Computed effects of interface mutations in a nanobody against the type 1 pili tip component

The target was the type 1 pili tip component from Gammaproteobacteria incertae sedis: MNIKQLITQWDSMPKMDAEGVEVCFKISRQNMASIEAISELYPGLSTETVISQLLATALSSYQEALPYVPGEKVVAEDELGDPIFEDVGLTPRYLELVRKHAQL
The starting binder was a nanobody, numbered here sequentially along the chain: DVQLVESGGGLVQAGGSLRVSCAASGRSISTYSVGWFRQAPGKEREFVAAIGRIGDSKYYADSVKGRFTISRDSAKNTVYLQMNSLKPEDTAVYYCAANETTRPQRLVYPGVYDYWGQGTQVTVSS

Computed backbone of the complex, before any changes:
């Protein structure tokens, strides 16, 4: 999900709470002012929900930005028999690390 | 958000056929790439087949190519996996999953998929 899709979701379906792990950290005054402005533009959204969903969108964008680096191993084929090569870049390792930390 | 429910699993004899379905609700299945994965006991989920959101391009793992066919019926909001010439090694829980990616090389990785069904058991007896 990208930021444009998130804004569309906020327009049509308000979210009332955030789920997950509780964390404590500092946010700059400028960023917090922007977050509070968003909460006022979309009154069904708490600042916690805005932060949580913006972070999820940013992490999704990070994942989508990782380049595909084709290796030598064929892991799938299309209907025409053209191969799909294993990604030897960061994507598979990143996904593995996410899974590892989600289990903890 | 989209909810996915698999159905159509069961017990079938080796050499037989079975069709499993992935029904979507909440959003149109046509906005997603859909993958089928399977997991046998004690093993990792493995890629089976995928259908891309752009042009319904289809991709198959080597172990199922020529035997399995993936298809989308947007009117029924459903993706199908037709499984022919079934073998005992095809025995697994079959999961469908969805993501909005247009990158075909990503469709083989379970971690790419944001939405998952609960799975349907397919058992192939010898």
């Amino acid at each position: 999900m990208n930021i444009k899709q998130l804004i569309t979701q906020w327009d049509s379906m308000p979210k009332m709470d955030a789920e997950g792990v509780e964390v404590c950290f500092k946010i700059s005054r400028q960023n917090m002012a922007s977050i509070e402005a968003i909460s006022e533009l979309y009154p069904g959204l708490s600042t916690e929900t805005v932060i949580s969903q913006l972070l999820a969108t940013a992490l999704s964008s990070y994942q989508e930005a990782l380049p595909y680096v084709p290796g030598e191993k064929v892991v799938a084929e299309d209907e025409l028999g053209d191969p799909i090569f294993e990604d030897v870049g960061l994507t598979p390792r990143y996904l593995e690390l996410v899974r590892k930390h989600a289990q903890l | 958000d989209v909810q996915l429910v698999e159905s159509g699993g069961g017990l079938v004899q080796a050499g037989g056929s079975l069709r499993v379905s992935c029904a979507a609700s909440g959003r149109s299945i046509s906005t997603y790439s859909v993958g089928w994965f399977r997991q046998a006991p004690g093993k990792e989920r493995e890629f089976v087949a995928a259908i891309g959101r752009i042009g319904d391009s289809k991709y198959y793992a080597d172990s199922v190519k020529g035997r399995f066919t993936i298809s989308r019926d947007s009117a029924k909001n459903t993706v199908y996996l037709q499984m022919n010439s079934l073998k005992p090694e095809d025995t697994a829980v079959y999961y469908c999953a969805a993501n909005e990616t247009t990158r075909p090389q990503r469709l083989v990785y379970p971690g790419v998929y944001d939405y998952w069904g609960q799975g349907t058991q397919v058992t192939v007896s010898s």

Every structure and every statement about binding below was inferred by computation; nothing was measured.

The first mutant, built on the starting design, carried T31E in CDR1 and Q105E in CDR3. For the T31E+Q105E variant, the interface with the target was predicted to bind better, and it became the incumbent. Position 31 had no steady contact with the target before or after the change. Q105 had packed against the target's Y68, in a loop, and E105 did the same. The contacts therefore do not explain the gain, and it cannot be assigned to either mutation.

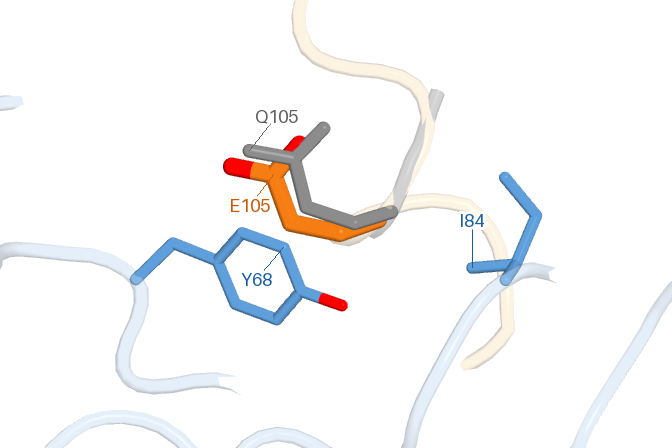
Close-up of Q105E, with the old side chain in gray, the new one in orange and the target's Y68 and I84 in blue. In every panel, a dashed line is a polar contact in that particular model; the text goes by what most predictions agree on, which may be fewer bonds.

The next mutant changed two neighboring CDR3 residues of the incumbent, E105I and R106I. With E105I+R106I, the binder was predicted to bind the target far less avidly, and the incumbent stayed. E105 had packed against the target's Y68. R106 had hydrogen-bonded to the backbone of Q63 and L66 and had both packed against E64 and formed a salt bridge with it. The model found no dependable placement for the mutant, so the loss cannot be traced to single contacts. Trading two charged side chains for two greasy ones beside polar Q63 and acidic E64 may have been unfavorable.

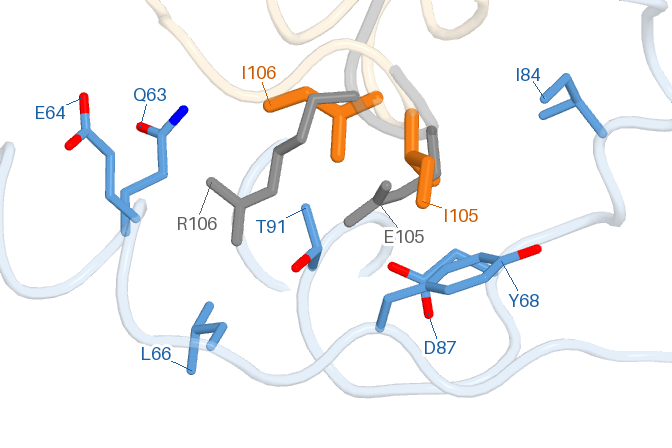
Close-up of R106I and E105I, with the target's Q63, E64, L66, Y68, I84, D87 and T91.

Three CDR3 mutations followed together: T101K, V108I and G111M. Per the model, T101K+V108I+G111M probably impaired recognition of the target severely, and the incumbent was kept. T101 had only grazed the target's E64, and K101 held no steady contact. I108 still packed against V75, as V108 had. M111 gained packing on L95 and R99, where G111 had made only slight contact with Q63 and L95. Elsewhere, R106 lost its packing on E64, and Y109 lost both its hydrogen bond to the backbone of D87 and its packing there. The bulk added at 111 may have disturbed these neighbors, though the other two mutations could also have contributed.

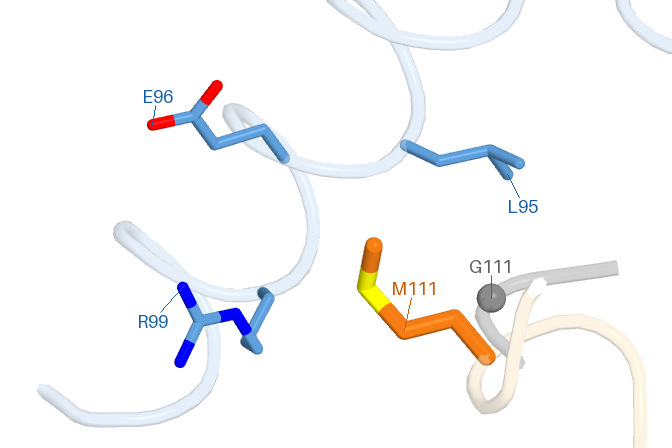
Close-up of G111M, with the target's L95, E96 and R99.

The same end of CDR3 was changed again with Y109R and G111A. For the Y109R+G111A variant, the interface was predicted to bind about as well as before, and the incumbent remained. Y109 had hydrogen-bonded to the backbone of the target's D87 and packed against D87, P92 and L95. R109 kept the hydrogen bond and the packing on P92 only. A111 touched L95 and R99 lightly. P104 gained packing on I84, while R106 lost its packing on E64 and E105 came close to the like-charged D87. A positive charge near acidic D87 may have offset some of the lost aromatic contact.

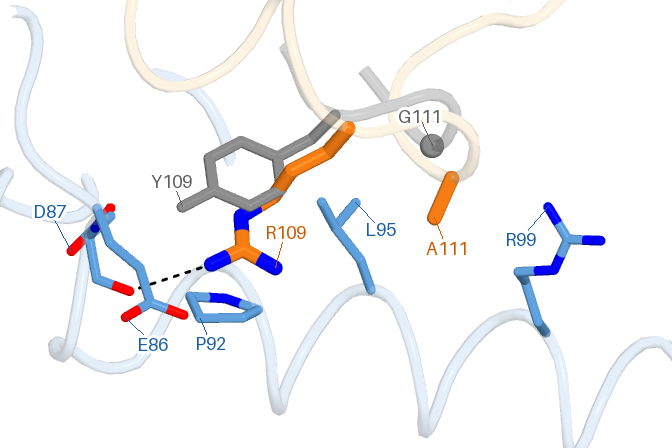
Close-up of Y109R and G111A, with the target's E86, D87, P92, L95 and R99.

A further mutant combined S28T in CDR1 with E105Q and V112Y in CDR3. With S28T+E105Q+V112Y, the binder was predicted to bind the target much less avidly, and the incumbent stood. Position 28 lay away from the target throughout, and Q105 packed against the target's Y68 just as E105 had. V112 had only brushed Q63 and L95, whereas Y112 packed firmly on T91 and L95. At the same time, Y109 lost its own packing on L95, and R103 lost its hydrogen bond to the backbone of L66. The new ring may have taken space that Y109 had used, so the added contact was not a net gain.

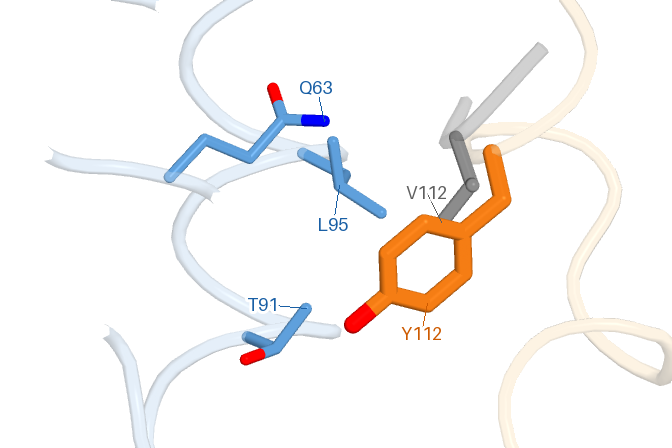
Close-up of V112Y, with the target's Q63, T91 and L95.

R103Y and E105D, both in CDR3, were tried next. Per the model, R103Y+E105D probably impaired recognition of the target, and the incumbent was retained. R103 had hydrogen-bonded to the backbone of the target's E64 and L66; Y103 did no more than graze E64. D105 kept the negative charge and the packing on Y68, but sat close to D87, which carries the same charge. Tyrosine's failure to replace the arginine's hydrogen bonds is a plausible reason for the loss, although the aspartate may have added to it.

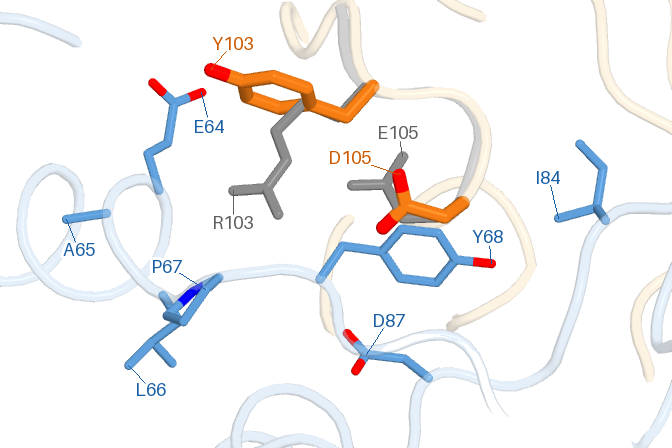
Close-up of E105D and R103Y, with the target's E64, A65, L66, P67, Y68, I84 and D87.

Two tyrosines were then cut back to serine: Y59S in CDR2 and Y109S in CDR3. For the Y59S+Y109S variant, the interface was predicted to bind far worse, and the incumbent held. Y59 had packed against the target's D78 and I84, both in strands, while Y109 had covered D87, P92 and L95 and hydrogen-bonded to the backbone of D87. The model could not place the mutant reliably, so neither serine can be judged alone. Serine is small and has no ring, and it probably could not cover the surface that the two tyrosines had shared.

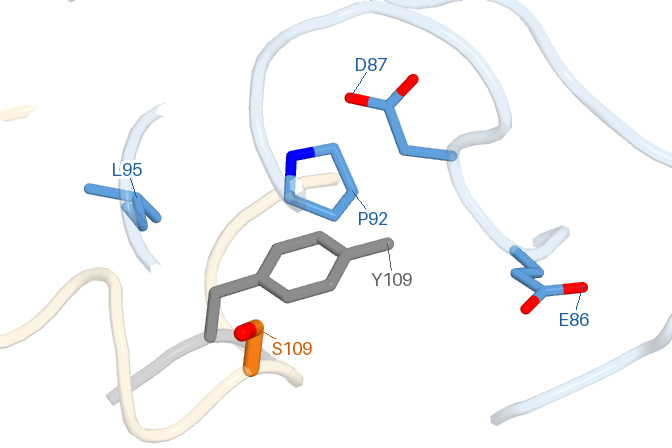
Close-up of Y109S, with the target's E86, D87, P92 and L95.

Another CDR3 triple joined N99K, R103P and Y109L. With N99K+R103P+Y109L, the binder was predicted to bind the target far less avidly, and the incumbent was unchanged. N99 had made no steady contact. R103 had hydrogen-bonded to the backbone of the target's E64 and L66, and Y109 to that of D87, with packing on D87, P92 and L95. No trustworthy arrangement emerged for the mutant. The side chains of proline and leucine cannot form hydrogen bonds, which may account for part of the loss; the share due to N99K is unknown.

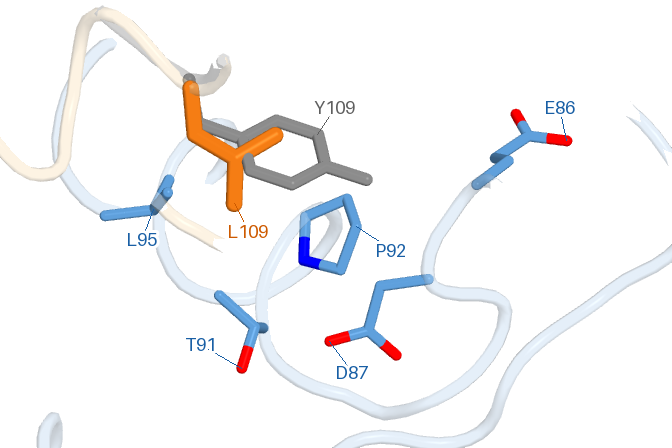
Close-up of Y109L, with the variant laid onto the earlier design's pose and the target's E86, D87, T91, P92 and L95 drawn.

Three hydrophobic replacements in CDR3 came next: R103L, R106F and V108L. Per the model, R103L+R106F+V108L probably impaired recognition of the target badly, and the incumbent stayed in place. Both arginines had hydrogen-bonded to the target's backbone, R103 at E64 and L66 and R106 at Q63 and L66, and R106 had also formed a salt bridge with E64. V108 had packed against V75. The mutant's position on the target could not be predicted with any confidence. Losing two positive charges together beside acidic E64 is a likely contributor, but the three mutations were not separated.

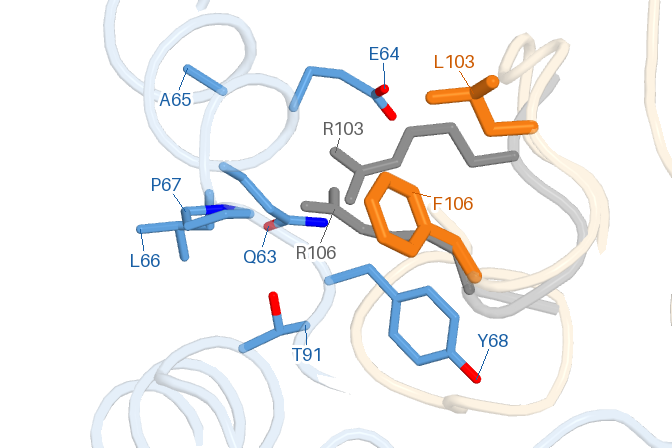
Close-up of R106F and R103L, with the variant laid onto the earlier design's pose and the target's Q63, E64, A65, L66, P67, Y68 and T91 drawn.

The following mutant paired G52L in CDR2 with R106G and V112L in CDR3. For the G52L+R106G+V112L variant, the interface was predicted to bind no differently to any clear degree, and the incumbent was kept. L52 touched nothing on the target, as G52 had not. L112 grazed the target's Q63 and L95 exactly as V112 had. G106, however, gave up every contact R106 had made with Q63, E64 and L66. These contacts may therefore have been dispensable, unless one of the leucines compensated in a way the contacts do not show.

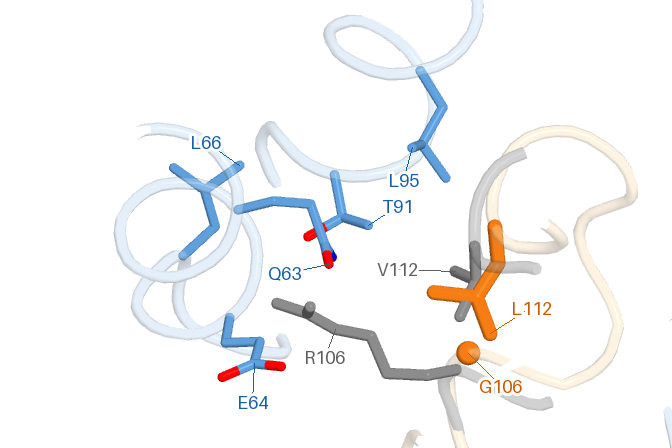
Close-up of R106G and V112L, with the target's Q63, E64, L66, T91 and L95.

Y59W in CDR2 and R106K in CDR3 were then combined. With Y59W+R106K, the binder was predicted to bind the target more avidly, and this mutant became the incumbent. W59 kept the packing of Y59 on the target's D78 and I84 and extended it to E77. K106 kept the hydrogen bond to the backbone of Q63 and the packing on E64, and added hydrogen bonds to Q63 and T91, but lost the bond to the backbone of L66 and the salt bridge with E64. K58 also lost its backbone pairing with E79. The larger aromatic surface of tryptophan may have helped, though the lysine was not tested separately.

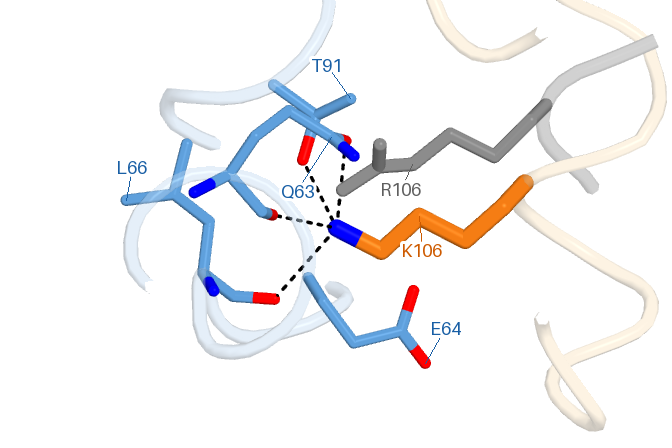
Close-up of R106K, with the target's Q63, E64, L66 and T91.

On this new background came S28T in CDR1 with E100L and E105Q in CDR3. Per the model, S28T+E100L+E105Q probably impaired recognition of the target, and the incumbent was not replaced. Positions 28 and 100 had no steady contact with the target before or after. Q105 packed against the target's Y68 as E105 had. The contacts do not explain the loss, and no one mutation can be held responsible.

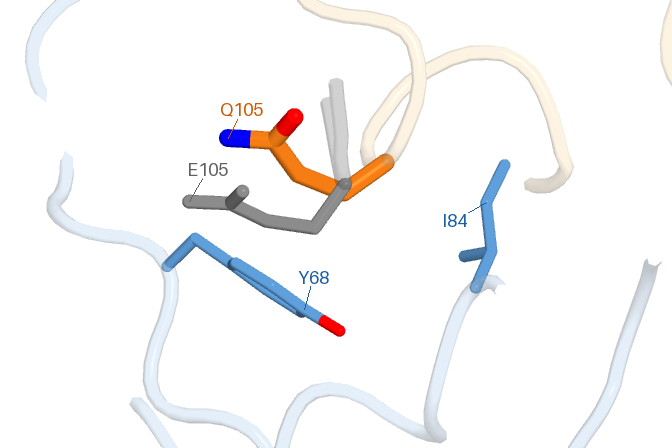
Close-up of E105Q, with the target's Y68 and I84.

G52L in CDR2 was next combined with E100L and P110D in CDR3. For the G52L+E100L+P110D variant, the interface was predicted to bind better, and it became the incumbent. None of the three positions touched the target steadily, before or after. The one gain noted was at T102, whose backbone formed a hydrogen bond to the target's E64. A small adjustment of CDR3 might be responsible, but the contacts do not show which mutation caused it.

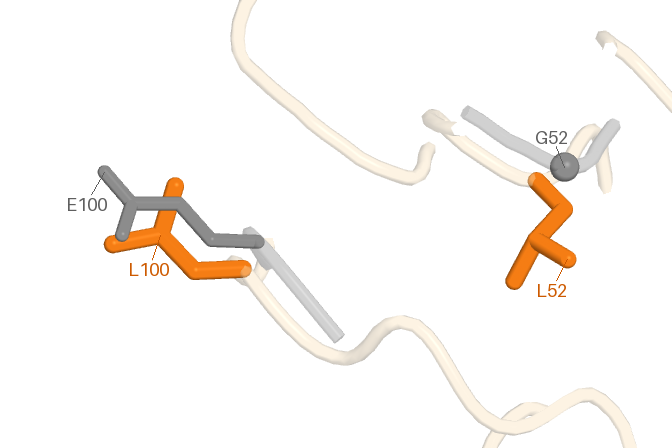
Close-up of E100L and G52L, where no target residue is close enough to be drawn.

G111W and V112I, adjacent in CDR3, were introduced together. With G111W+V112I, the binder was predicted to bind the target far less avidly, and the incumbent remained. G111 had barely met the target's L95, whereas W111 packed on L95, V98, R99 and A102. I112 packed on Q63 and L95, which V112 had only skimmed, and Y109 gained packing on T91. The mutant thus made more contact yet ranked far lower; fitting the bulky tryptophan may have cost more than its contacts returned.

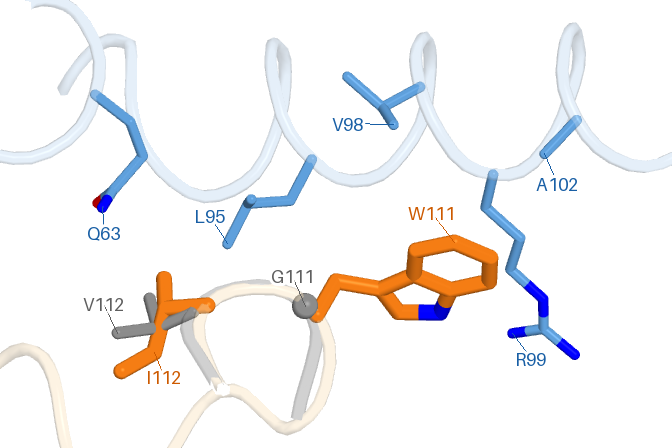
Close-up of G111W and V112I, with the old binder laid onto the new pose and the target's Q63, L95, V98, R99 and A102 drawn.

Two positively charged residues were then removed, by K58I in CDR2 and R103A in CDR3. Per the model, K58I+R103A probably impaired recognition of the target, and the incumbent was retained. I58 still packed against the target's E79, as K58 had, but without the charge. R103 had packed on E64 and hydrogen-bonded to the backbone of E64 and L66, and A103 merely grazed E64. F47 gained packing on A76. Losing positive charge beside two glutamates probably outweighed that gain.

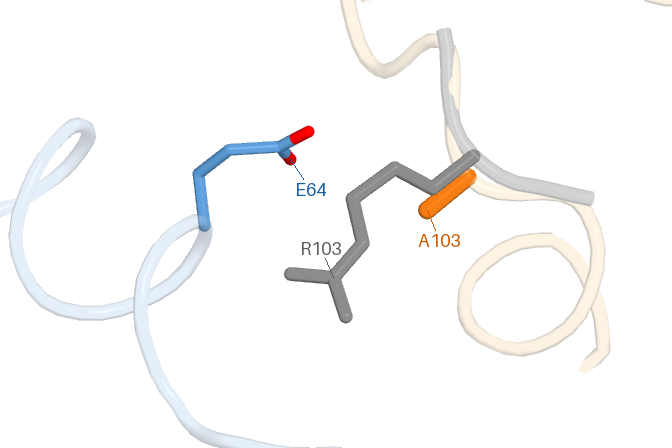
Close-up of R103A, with the old binder laid onto the new pose and the target's E64 drawn.

A CDR3 triple brought together T101V, G111Q and V112I. For the T101V+G111Q+V112I variant, the interface was predicted to bind far worse, and the incumbent stood. T101 had hydrogen-bonded to the target's E64, and V101 only grazed it. Q111 gained a hydrogen bond to the backbone of L95 and packing on L95 and R99, while I112 packed on Q63 and L95. Y109 moved its packing from D87 to T91, T102 lost its backbone hydrogen bond to E64, and R103 lost its packing there. Valine's side chain cannot hydrogen-bond, so a weaker hold on E64 may explain part of the loss.

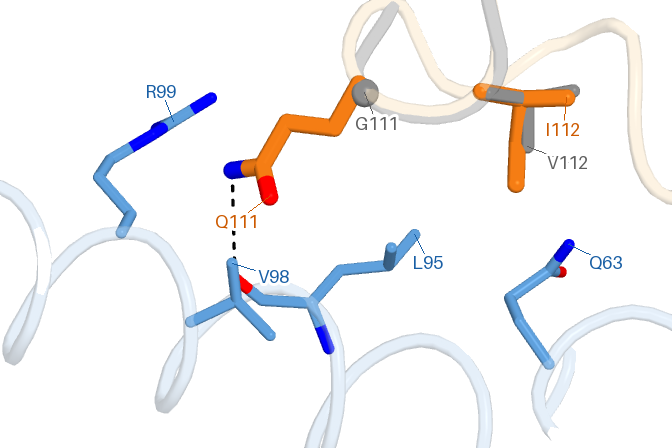
Close-up of G111Q and V112I, with the old binder laid onto the new pose and the target's Q63, L95, V98 and R99 drawn.

The best design overall was therefore the G52L+E100L+P110D mutant, which also carried T31E+Q105E and Y59W+R106K. It was predicted to bind far better than the starting design: DVQLVESGGGLVQAGGSLRVSCAASGRSISEYSVGWFRQAPGKEREFVAAILRIGDSKWYADSVKGRFTISRDSAKNTVYLQMNSLKPEDTAVYYCAANLTTRPEKLVYDGVYDYWGQGTQVTVSS

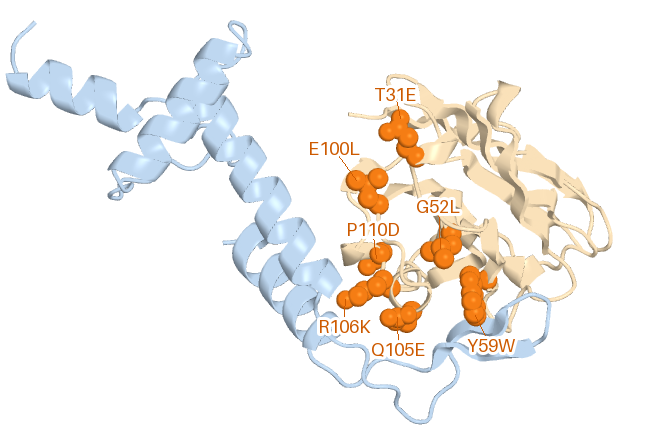
The whole final complex, with the target in pale blue, the binder in pale orange and the side chains that differ from the start as orange spheres.

Taken together, the predictions favor a binder that meets this target's acidic, partly hydrophobic face with a few well-placed polar and aromatic side chains. Position 103 favors arginine, which reaches the backbone of E64 and L66; tyrosine, proline, leucine and alanine all appeared in weaker mutants, though always with other changes. Position 59 favors a large aromatic, with tryptophan covering E77, D78 and I84. Position 109 favors a long side chain able to hydrogen-bond near D87: tyrosine served, arginine was tolerated, and serine and leucine appeared only in much weaker mutants. Position 106 was more forgiving, since lysine and even glycine were accepted in combination. Glutamate at 105 and threonine at 101 were present in the best design, and every mutant that replaced either ranked lower, but neither was isolated. The predictions advise against bulk at 111, where methionine, tryptophan and glutamine all accompanied large losses and only alanine was tolerated. Position 112 accepted leucine, but not tyrosine or isoleucine in the combinations tried. More contact at these two positions did not mean better predicted binding.